# Designing a minibinder for the Sulfurovum head decoration protein

The target is the head decoration protein from Sulfurovum.

Target sequence: MAQPIESVTKDRNPIVISEWRVDGNGVMAAGTYLKGSVLGKDVNGNYELTATAANAEAILLIDITVPEGLTQNAPINIGGEVAEQSLVLGGTLTIDDVKDVLRDKNIYIKKRG

Starting binder: SPEEDAIVDRVVAEQAKIQAGKSIEKLEASLRAARRNVENAKGDPEGRYVVRYKKLMIETIKKLIAEKKAQQ

Folding the sequences together gives this model.
């Protein structure tokens, strides 16, 4: 049965797909980031798109550009079920590389629909 | 939207700079990961511009590999 067309287009890239979720704010290092980025802390303690699976700990909830020389707070997910298809991975990482690390931090990767 | 496309293009450019410092072996590993990430996103109409990012990363890494091989 078809849904009304107006109601299905509002969120084109849902990241958190569970009813339960734990969101917070994270300090982002300078750079340009897509929502859905799997984040880990750099040497200064600021979030970046991680290239190291062991560092994965949060999911970015917005697109953001942080100017060179600055940091900026952004909304992040730190608990919940997140859509595998929505995630953006750095370096050579795949979903399999980060799945267990994120699960240990209460972020559970699931396929959408 | 043009704004989303511009963000994607900038992220791809930033990642290309990072990838350009890698050996051919590391770039081939990056390419395998990029292809898997596109496959994981297949059939998801909700992730349109993120899918564009993932596809552009494949093309970018392929270019980097070709450039390094030409220099050998």
């Amino acid at each position: 049965m078809a849904q009304p067309i107006e109601s299905v287009t509002k969120d084109r890239n849902p990241i958190v797909i569970s009813e339960w979720r734990v969101d917070g704010n994270g300090v982002m290092a300078a750079g340009t980031y897509l929502k859905g980025s799997v984040l880990g802390k750099d040497v200064n303690g600021n979030y970046e798109l991680t290239a190291t699976a062991a560092n994965a700990e949060a999911i970015l909830l917005i697109d953001i550009t942080v100017p060179e020389g600055l940091t900026q707070n952004a909304p992040i997910n730190i608990g919940g079920e997140v859509a595998e298809q929505s995630l953006v991975l750095g370096g050579t990482l795949t979903i399999d590389d980060v799945k267990d690390v994120l699960r240990d931090k209460n972020i559970y990767i699931k396929k959408r629909g | 939207s043009p704004e989303e496309d511009a963000i994607v293009d900038r992220v791809v450019a930033e990642q290309a700079k990072i990838q350009a410092g890698k050996s051919i072996e590391k770039l081939e590993a990056s390419l395998r990961a990029a292809r898997r990430n596109v496959e994981n996103a297949k059939g998801d109409p909700e992730g349109r511009y993120v899918v564009r990012y993932k596809k552009l990363m494949i093309e970018t890494i392929k270019k980097l590999i070709a450039e390094k091989k030409a220099q050998q």

All structures here are computed, and the effect of each replacement is predicted rather than measured.

## Candidate 1

Q: Binder S30, in helix 2, lightly brushes target G91 and T92. What does S30H do?

A: The candidate comes out far behind in the prediction, and the binder cannot be placed reliably. Histidine's ring may be too bulky beside this target loop. The starting binder remains the working design.

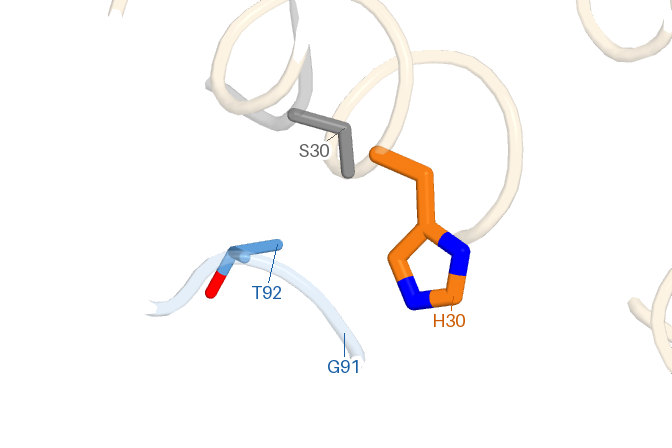
S30H beside target G91 and T92, with the old side chain in gray, the new one in orange and target residues in blue. These views use one predicted model apiece and draw its polar contacts as dashes; the discussion ignores those that don't recur across predictions.

## Candidate 2

Q: Binder Q15, in helix 1, grazes target L49, G90 and G91. Binder E46, in helix 3, rests against target R12 and shares a backbone hydrogen bond with N13. How do Q15K and E46D fare together?

A: They are expected to reduce affinity sharply and are dropped. No dependable binding arrangement emerges. The added positive charge or the shorter acid could be responsible.

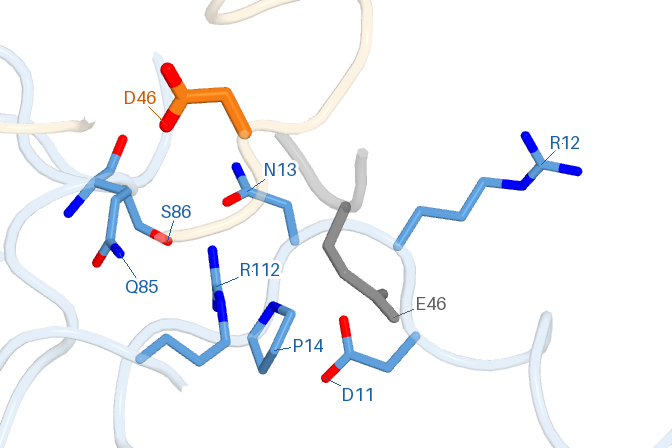
E46D near target R12, N13 and R112, with the candidate overlaid on the earlier design's pose.

## Candidate 3

Q: In helix 2, binder A33 sits against target T92, and binder N40 against target E84. What follows from A33I with N40E?

A: The pair falls far behind in the prediction, with its placement uncertain, and is set aside. Isoleucine may crowd T92, or glutamate may repel E84.

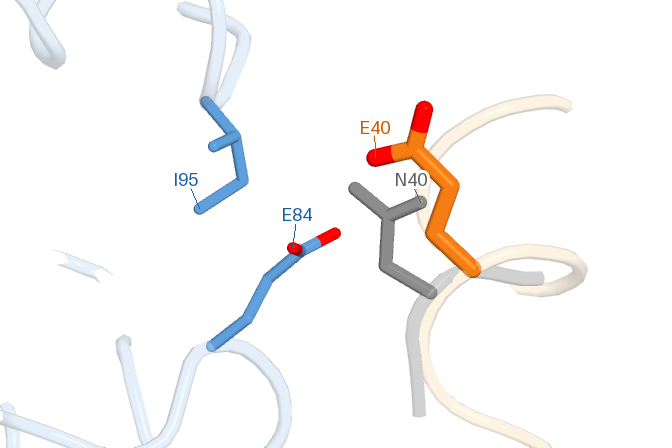
N40E with target E84 and I95.

## Candidate 4

Q: Binder D44, in a loop, contacts target Q85 and forms a salt bridge with R112. How does D44W compare?

A: It comes out behind in the prediction and is not kept. Tryptophan reaches target Q85, K111, R112 and G113, and some contacts appear elsewhere. However, the salt bridge disappears, as do hydrogen bonds from binder Y49 to target D63 and from binder K54 to the target backbone. The added surface apparently cannot repay these polar losses.

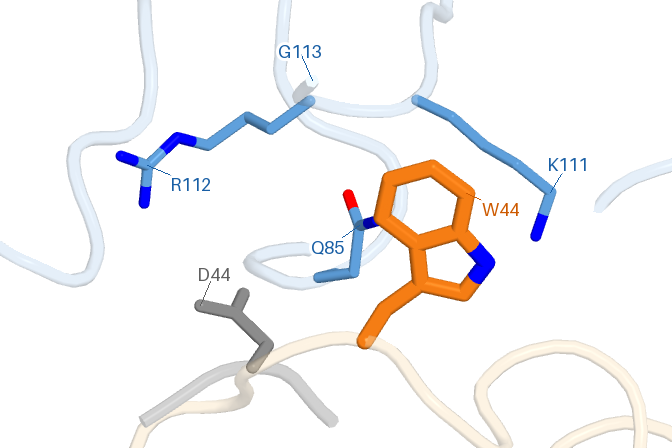
D44W with target Q85, K111, R112 and G113.

## Candidate 5

Q: Binder R10, in helix 1, leans on target T32. What is the effect of R10Q?

A: It is expected to enhance affinity and enters the working design. Glutamine still meets T32, while binder Y49 loses contact with target L34. These contacts do not explain the gain, though they suggest that a positive charge is unnecessary here.

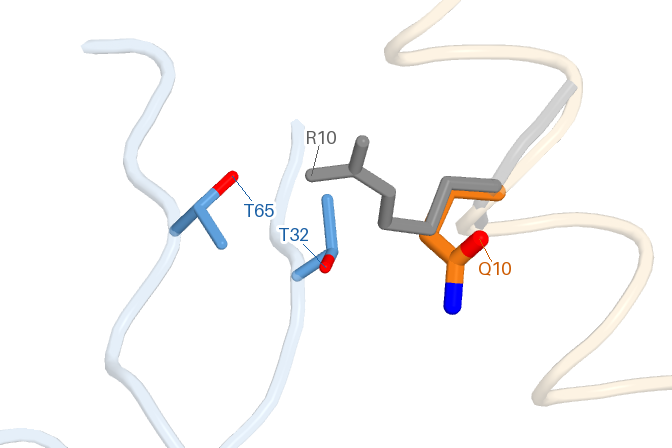
R10Q beside target T32 and T65.

## Candidate 6

Q: Binder I7 contacts target D63, binder Q10 contacts target T32, and binder K26, in helix 2, skims target T92. What happens with I7W, Q10D and K26L?

A: Predicted affinity drops steeply, no trustworthy pose is found, and all three are discarded. Tryptophan's bulk or the extra negative charge near the acidic D63 region might contribute, but the effects cannot be separated.

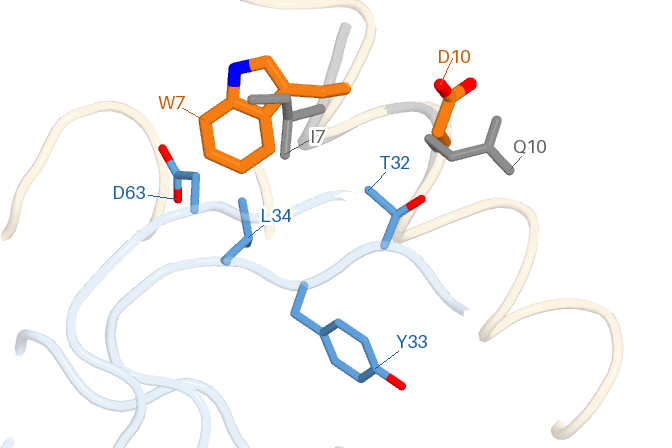
I7W and Q10D near target T32, L34 and D63, with the candidate overlaid on the earlier design's pose.

## Candidate 7

Q: Binder S30 now just grazes target T92. How does S30P fare?

A: It lands far behind in the prediction, without a reliable placement, so serine stays. Proline lacks the backbone NH needed for helical hydrogen bonding and probably distorts helix 2.

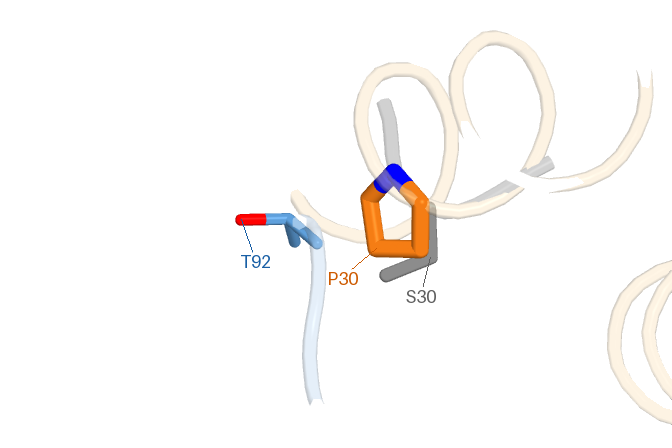
S30P beside target T92.

## Candidate 8

Q: Binder A33 meets target T92, while binder N40 brushes target E84, Q85, I95 and K111. Binder Y53, in helix 3, lies against target L34 and V88. What do A33I, N40I and Y53F do?

A: They are expected to reduce affinity greatly and are not adopted. The pose becomes uncertain. A33I, shared with candidate 3, is a suspect, but removing the asparagine amide or the tyrosine hydroxyl could also matter.

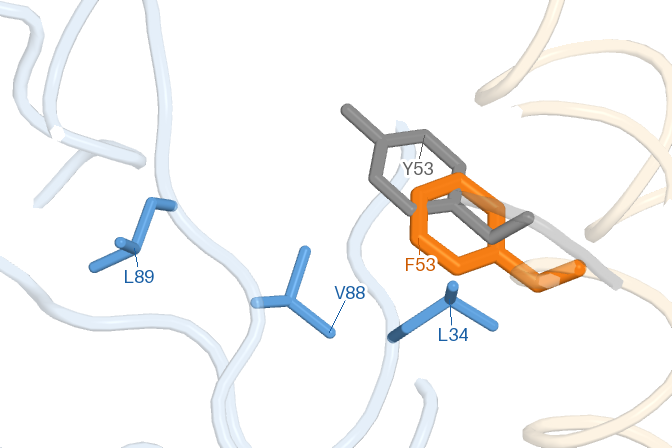
Y53F with target L34, V88 and L89.

## Candidate 9

Q: Binder Q19, in helix 1, has only a glancing contact with target G91. What does Q19H do?

A: It comes out about level in the prediction, and glutamine stays. Histidine touches G91 just as lightly, which suggests some tolerance here, although binder E46 loses a contact with target P14.

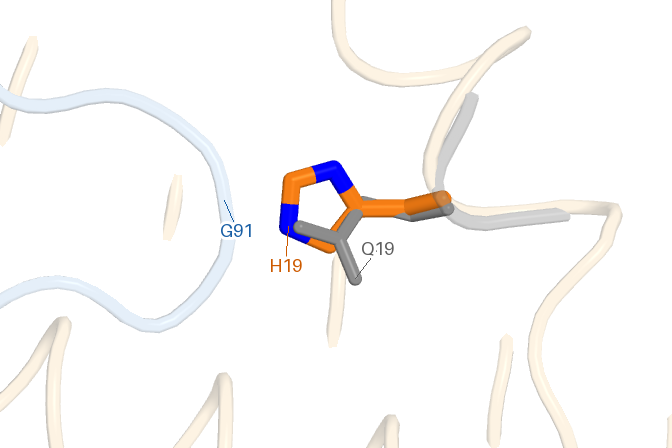
Q19H beside target G91.

## Candidate 10

Q: Binder E14, in helix 1, contacts target G31 and T32, hydrogen bonding to both the backbone and side chain of T32. How does E14T compare?

A: It is expected to reduce affinity and is dropped. Threonine makes no consistent target contact, and binder Y49 loses its contact with target K35. The missing hydrogen bonds might matter, as might threonine's lack of charge or its branched shape, which suits helices poorly.

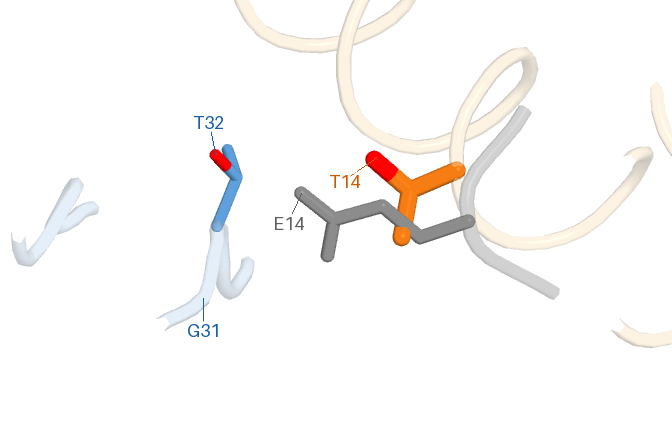
E14T near target G31 and T32.

## Candidate 11

Q: Binder I7 rests on target D63, and binder A41, in helix 2, grazes target Q85. What comes of I7M with A41D?

A: The pair comes out ahead in the prediction and joins the working design. Methionine spans target T32, D63 and I64, while aspartate still only grazes Q85. Binder Q15 gains a hydrogen bond to the backbone of target G91, and binder Y49 regains target L34. A few contacts fade, and binder E4 moves near the like-charged target D63. Methionine's flexible reach is a plausible benefit, though neither replacement is tested alone.

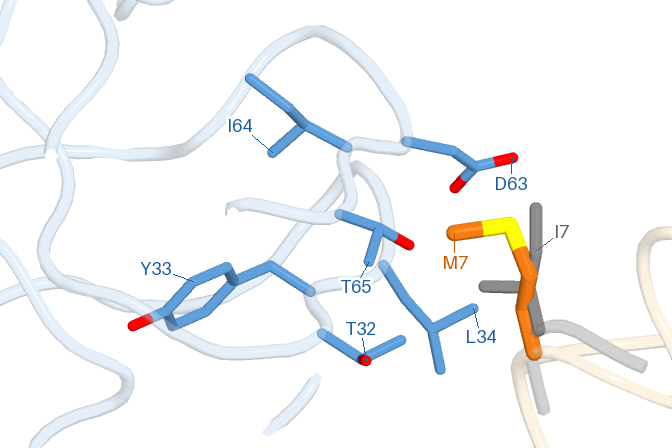
I7M with target T32, D63 and I64.

## Candidate 12

Q: Binder E14 still hydrogen bonds to target T32. What is the effect of E14D?

A: It is expected to enhance affinity and is carried forward. Yet aspartate, like threonine, holds no lasting target contact, so the contacts do not explain the result. The T32 hydrogen bonds appear dispensable. Keeping the negative charge may matter, although E14T is tested in a different background.

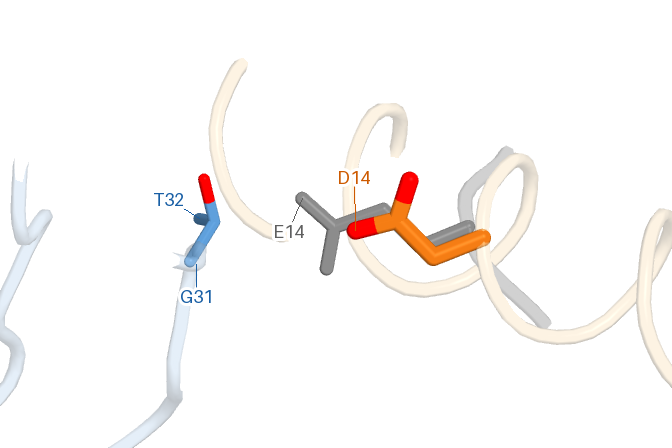
E14D near target G31 and T32.

## Candidate 13

Q: Binder D41 brushes target Q85, and binder D44 brushes target Q85 and R112. Binder Y49, in helix 3, lies against target L34 and K35 and hydrogen bonds to the K35 backbone. How do D41Y, D44R and Y49Q fare?

A: They finish far behind in the prediction and are discarded. The binder has no convincing placement. Arginine may repel target R112, but adding one aromatic ring and removing another could also disturb the fit.

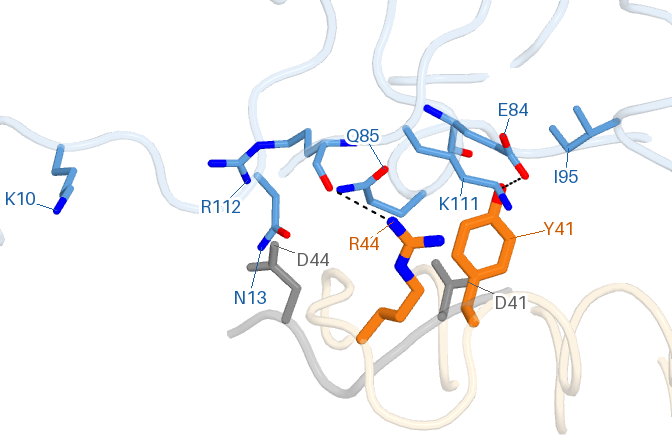
D41Y and D44R near target Q85, K111 and R112.

## Candidate 14

Q: With binder Y49 still against target L34 and K35, what does Y49R do alone?

A: It comes out behind in the prediction, so tyrosine stays in the working design. Arginine contacts K35 and forms a salt bridge with target D63, but gives up L34 and the backbone hydrogen bond. In this background, the charge pair seems not to cover those losses.

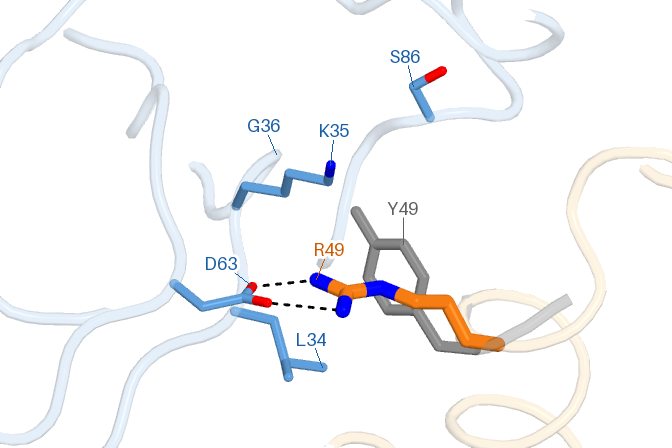
Y49R with target L34, K35 and D63.

## Candidate 15

Q: Binder D41 grazes target Q85, binder Y49 meets target L34 and K35, and binder K54, in helix 3, skims target Q85 and L87. What happens when D41A, Y49R and K54Q are combined?

A: The combination is expected to enhance affinity, and all three enter the working design. The restored alanine settles against Q85, arginine pairs with target D63, and glutamine brushes target L89. Binder E46 gains target R112, while binder V50 loses target V88.

Since Y49R alone falls behind, the difference lies with D41A, K54Q or their interplay with it. Removing the charges at binder positions 41 and 54 may let the helices sit more comfortably against the target loop.

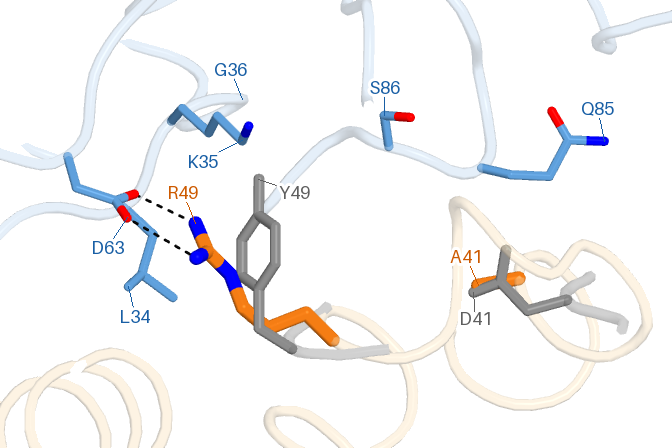
Y49R and D41A with target K35, D63 and Q85.

## Candidate 16

Q: Binder M7 covers target T32, D63 and I64. Binder Q15 contacts target L49 and hydrogen bonds to the G91 backbone. What do M7E and Q15A do?

A: They are expected to reduce affinity severely and are dropped. No reliable pose remains. Glutamate may repel D63, and alanine cannot make glutamine's side-chain hydrogen bond, so either could be responsible.

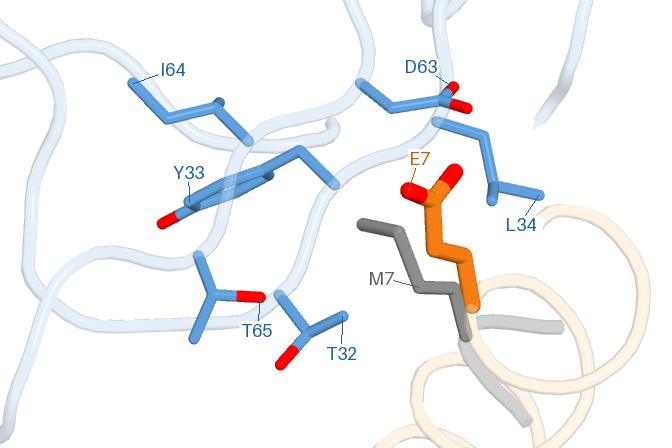
M7E near target T32, D63 and I64, with the candidate overlaid on the earlier design's pose.

## Candidate 17

Q: Binder N37, in helix 2, hydrogen bonds to the backbone of target L93. In helix 3, binder E46 contacts target N13 and R112, and binder G47 grazes target Q85. How do N37M, E46D and G47A compare?

A: The trio comes out far behind in the prediction and is not kept. Methionine trades the hydrogen bond for contact with target I95, aspartate shifts to target R12 and P14, and alanine brushes Q85 and R112. Binder A33 and R36 lose target T92 and T94. Binder Y53 gains target L34 but loses its hydrogen bond to the L89 backbone. Helix 2 seems to loosen, though no single replacement can be blamed.

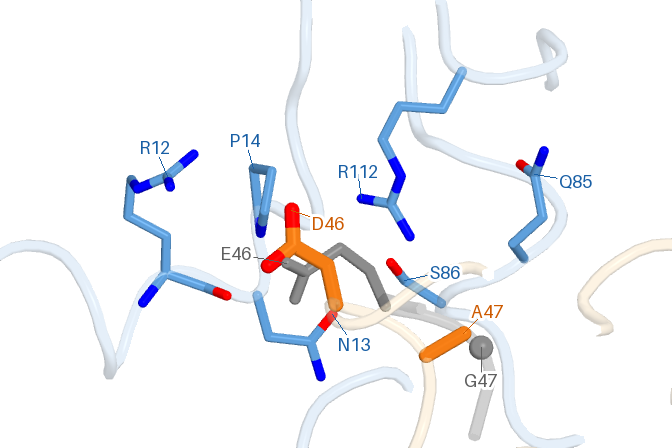
E46D and G47A near target R12, P14, Q85 and R112.

## Candidate 18

Q: Binder A29, in helix 2, lightly touches target T92. What does A29L do?

A: Predicted affinity is about unchanged, and alanine stays. Leucine makes no persistent target contact, suggesting that this position is peripheral.

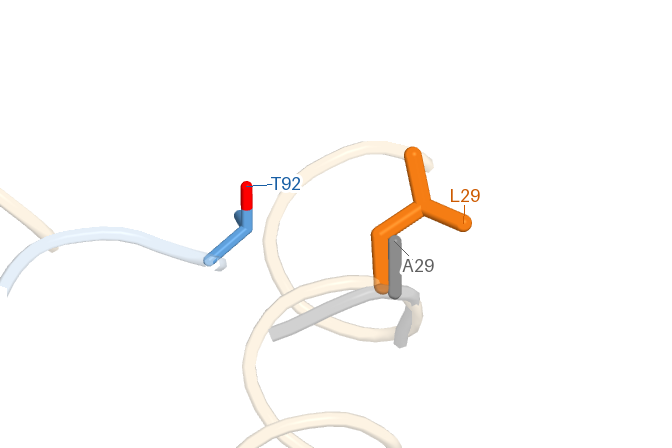
A29L near target T92.

## What the predictions favor

Candidate 15 is the best design overall. It carries I7M, R10Q, E14D, Y49R and K54Q, and comes out far ahead of the starting binder in the prediction, with a confidently modelled interface.

Final binder: SPEEDAMVDQVVADQAKIQAGKSIEKLEASLRAARRNVENAKGDPEGRRVVRYQKLMIETIKKLIAEKKAQQ

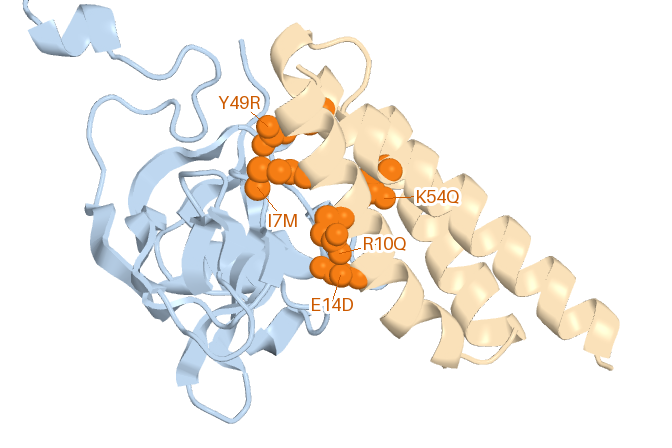
The final complex, with the target in pale blue, the binder in pale orange and side chains that differ from the start as orange spheres.

In helix 1, the predictions favor nonpolar side chains, with binder M7, V8 and V11 covering the target patch of T32, L34, D63 and I64. They prefer neutral glutamine to arginine at binder position 10, and a short acid at 14 despite its lack of steady contact.

Along the target stretch from E84 to T94, the favored design uses small and hydrogen-bonding side chains. Binder A33 and A41 fit against target T92 and Q85. Binder Q15, Q19, N37 and Y53 bond to the target backbone, and binder N40 bonds to target E84. Opposite charges complete the interface, with binder D44 and E46 at target R112 and binder R49 at target D63. That arginine is favored only in the candidate that also has A41 and Q54.

The predictions argue against histidine or proline at binder position 30, tryptophan at 44 and threonine at 14. Grouped replacements give less certain warnings against bulk at 33, a shorter acid at 46, removing the amides at 15, 37 and 40, and placing like charges opposite target D63, E84 or R112.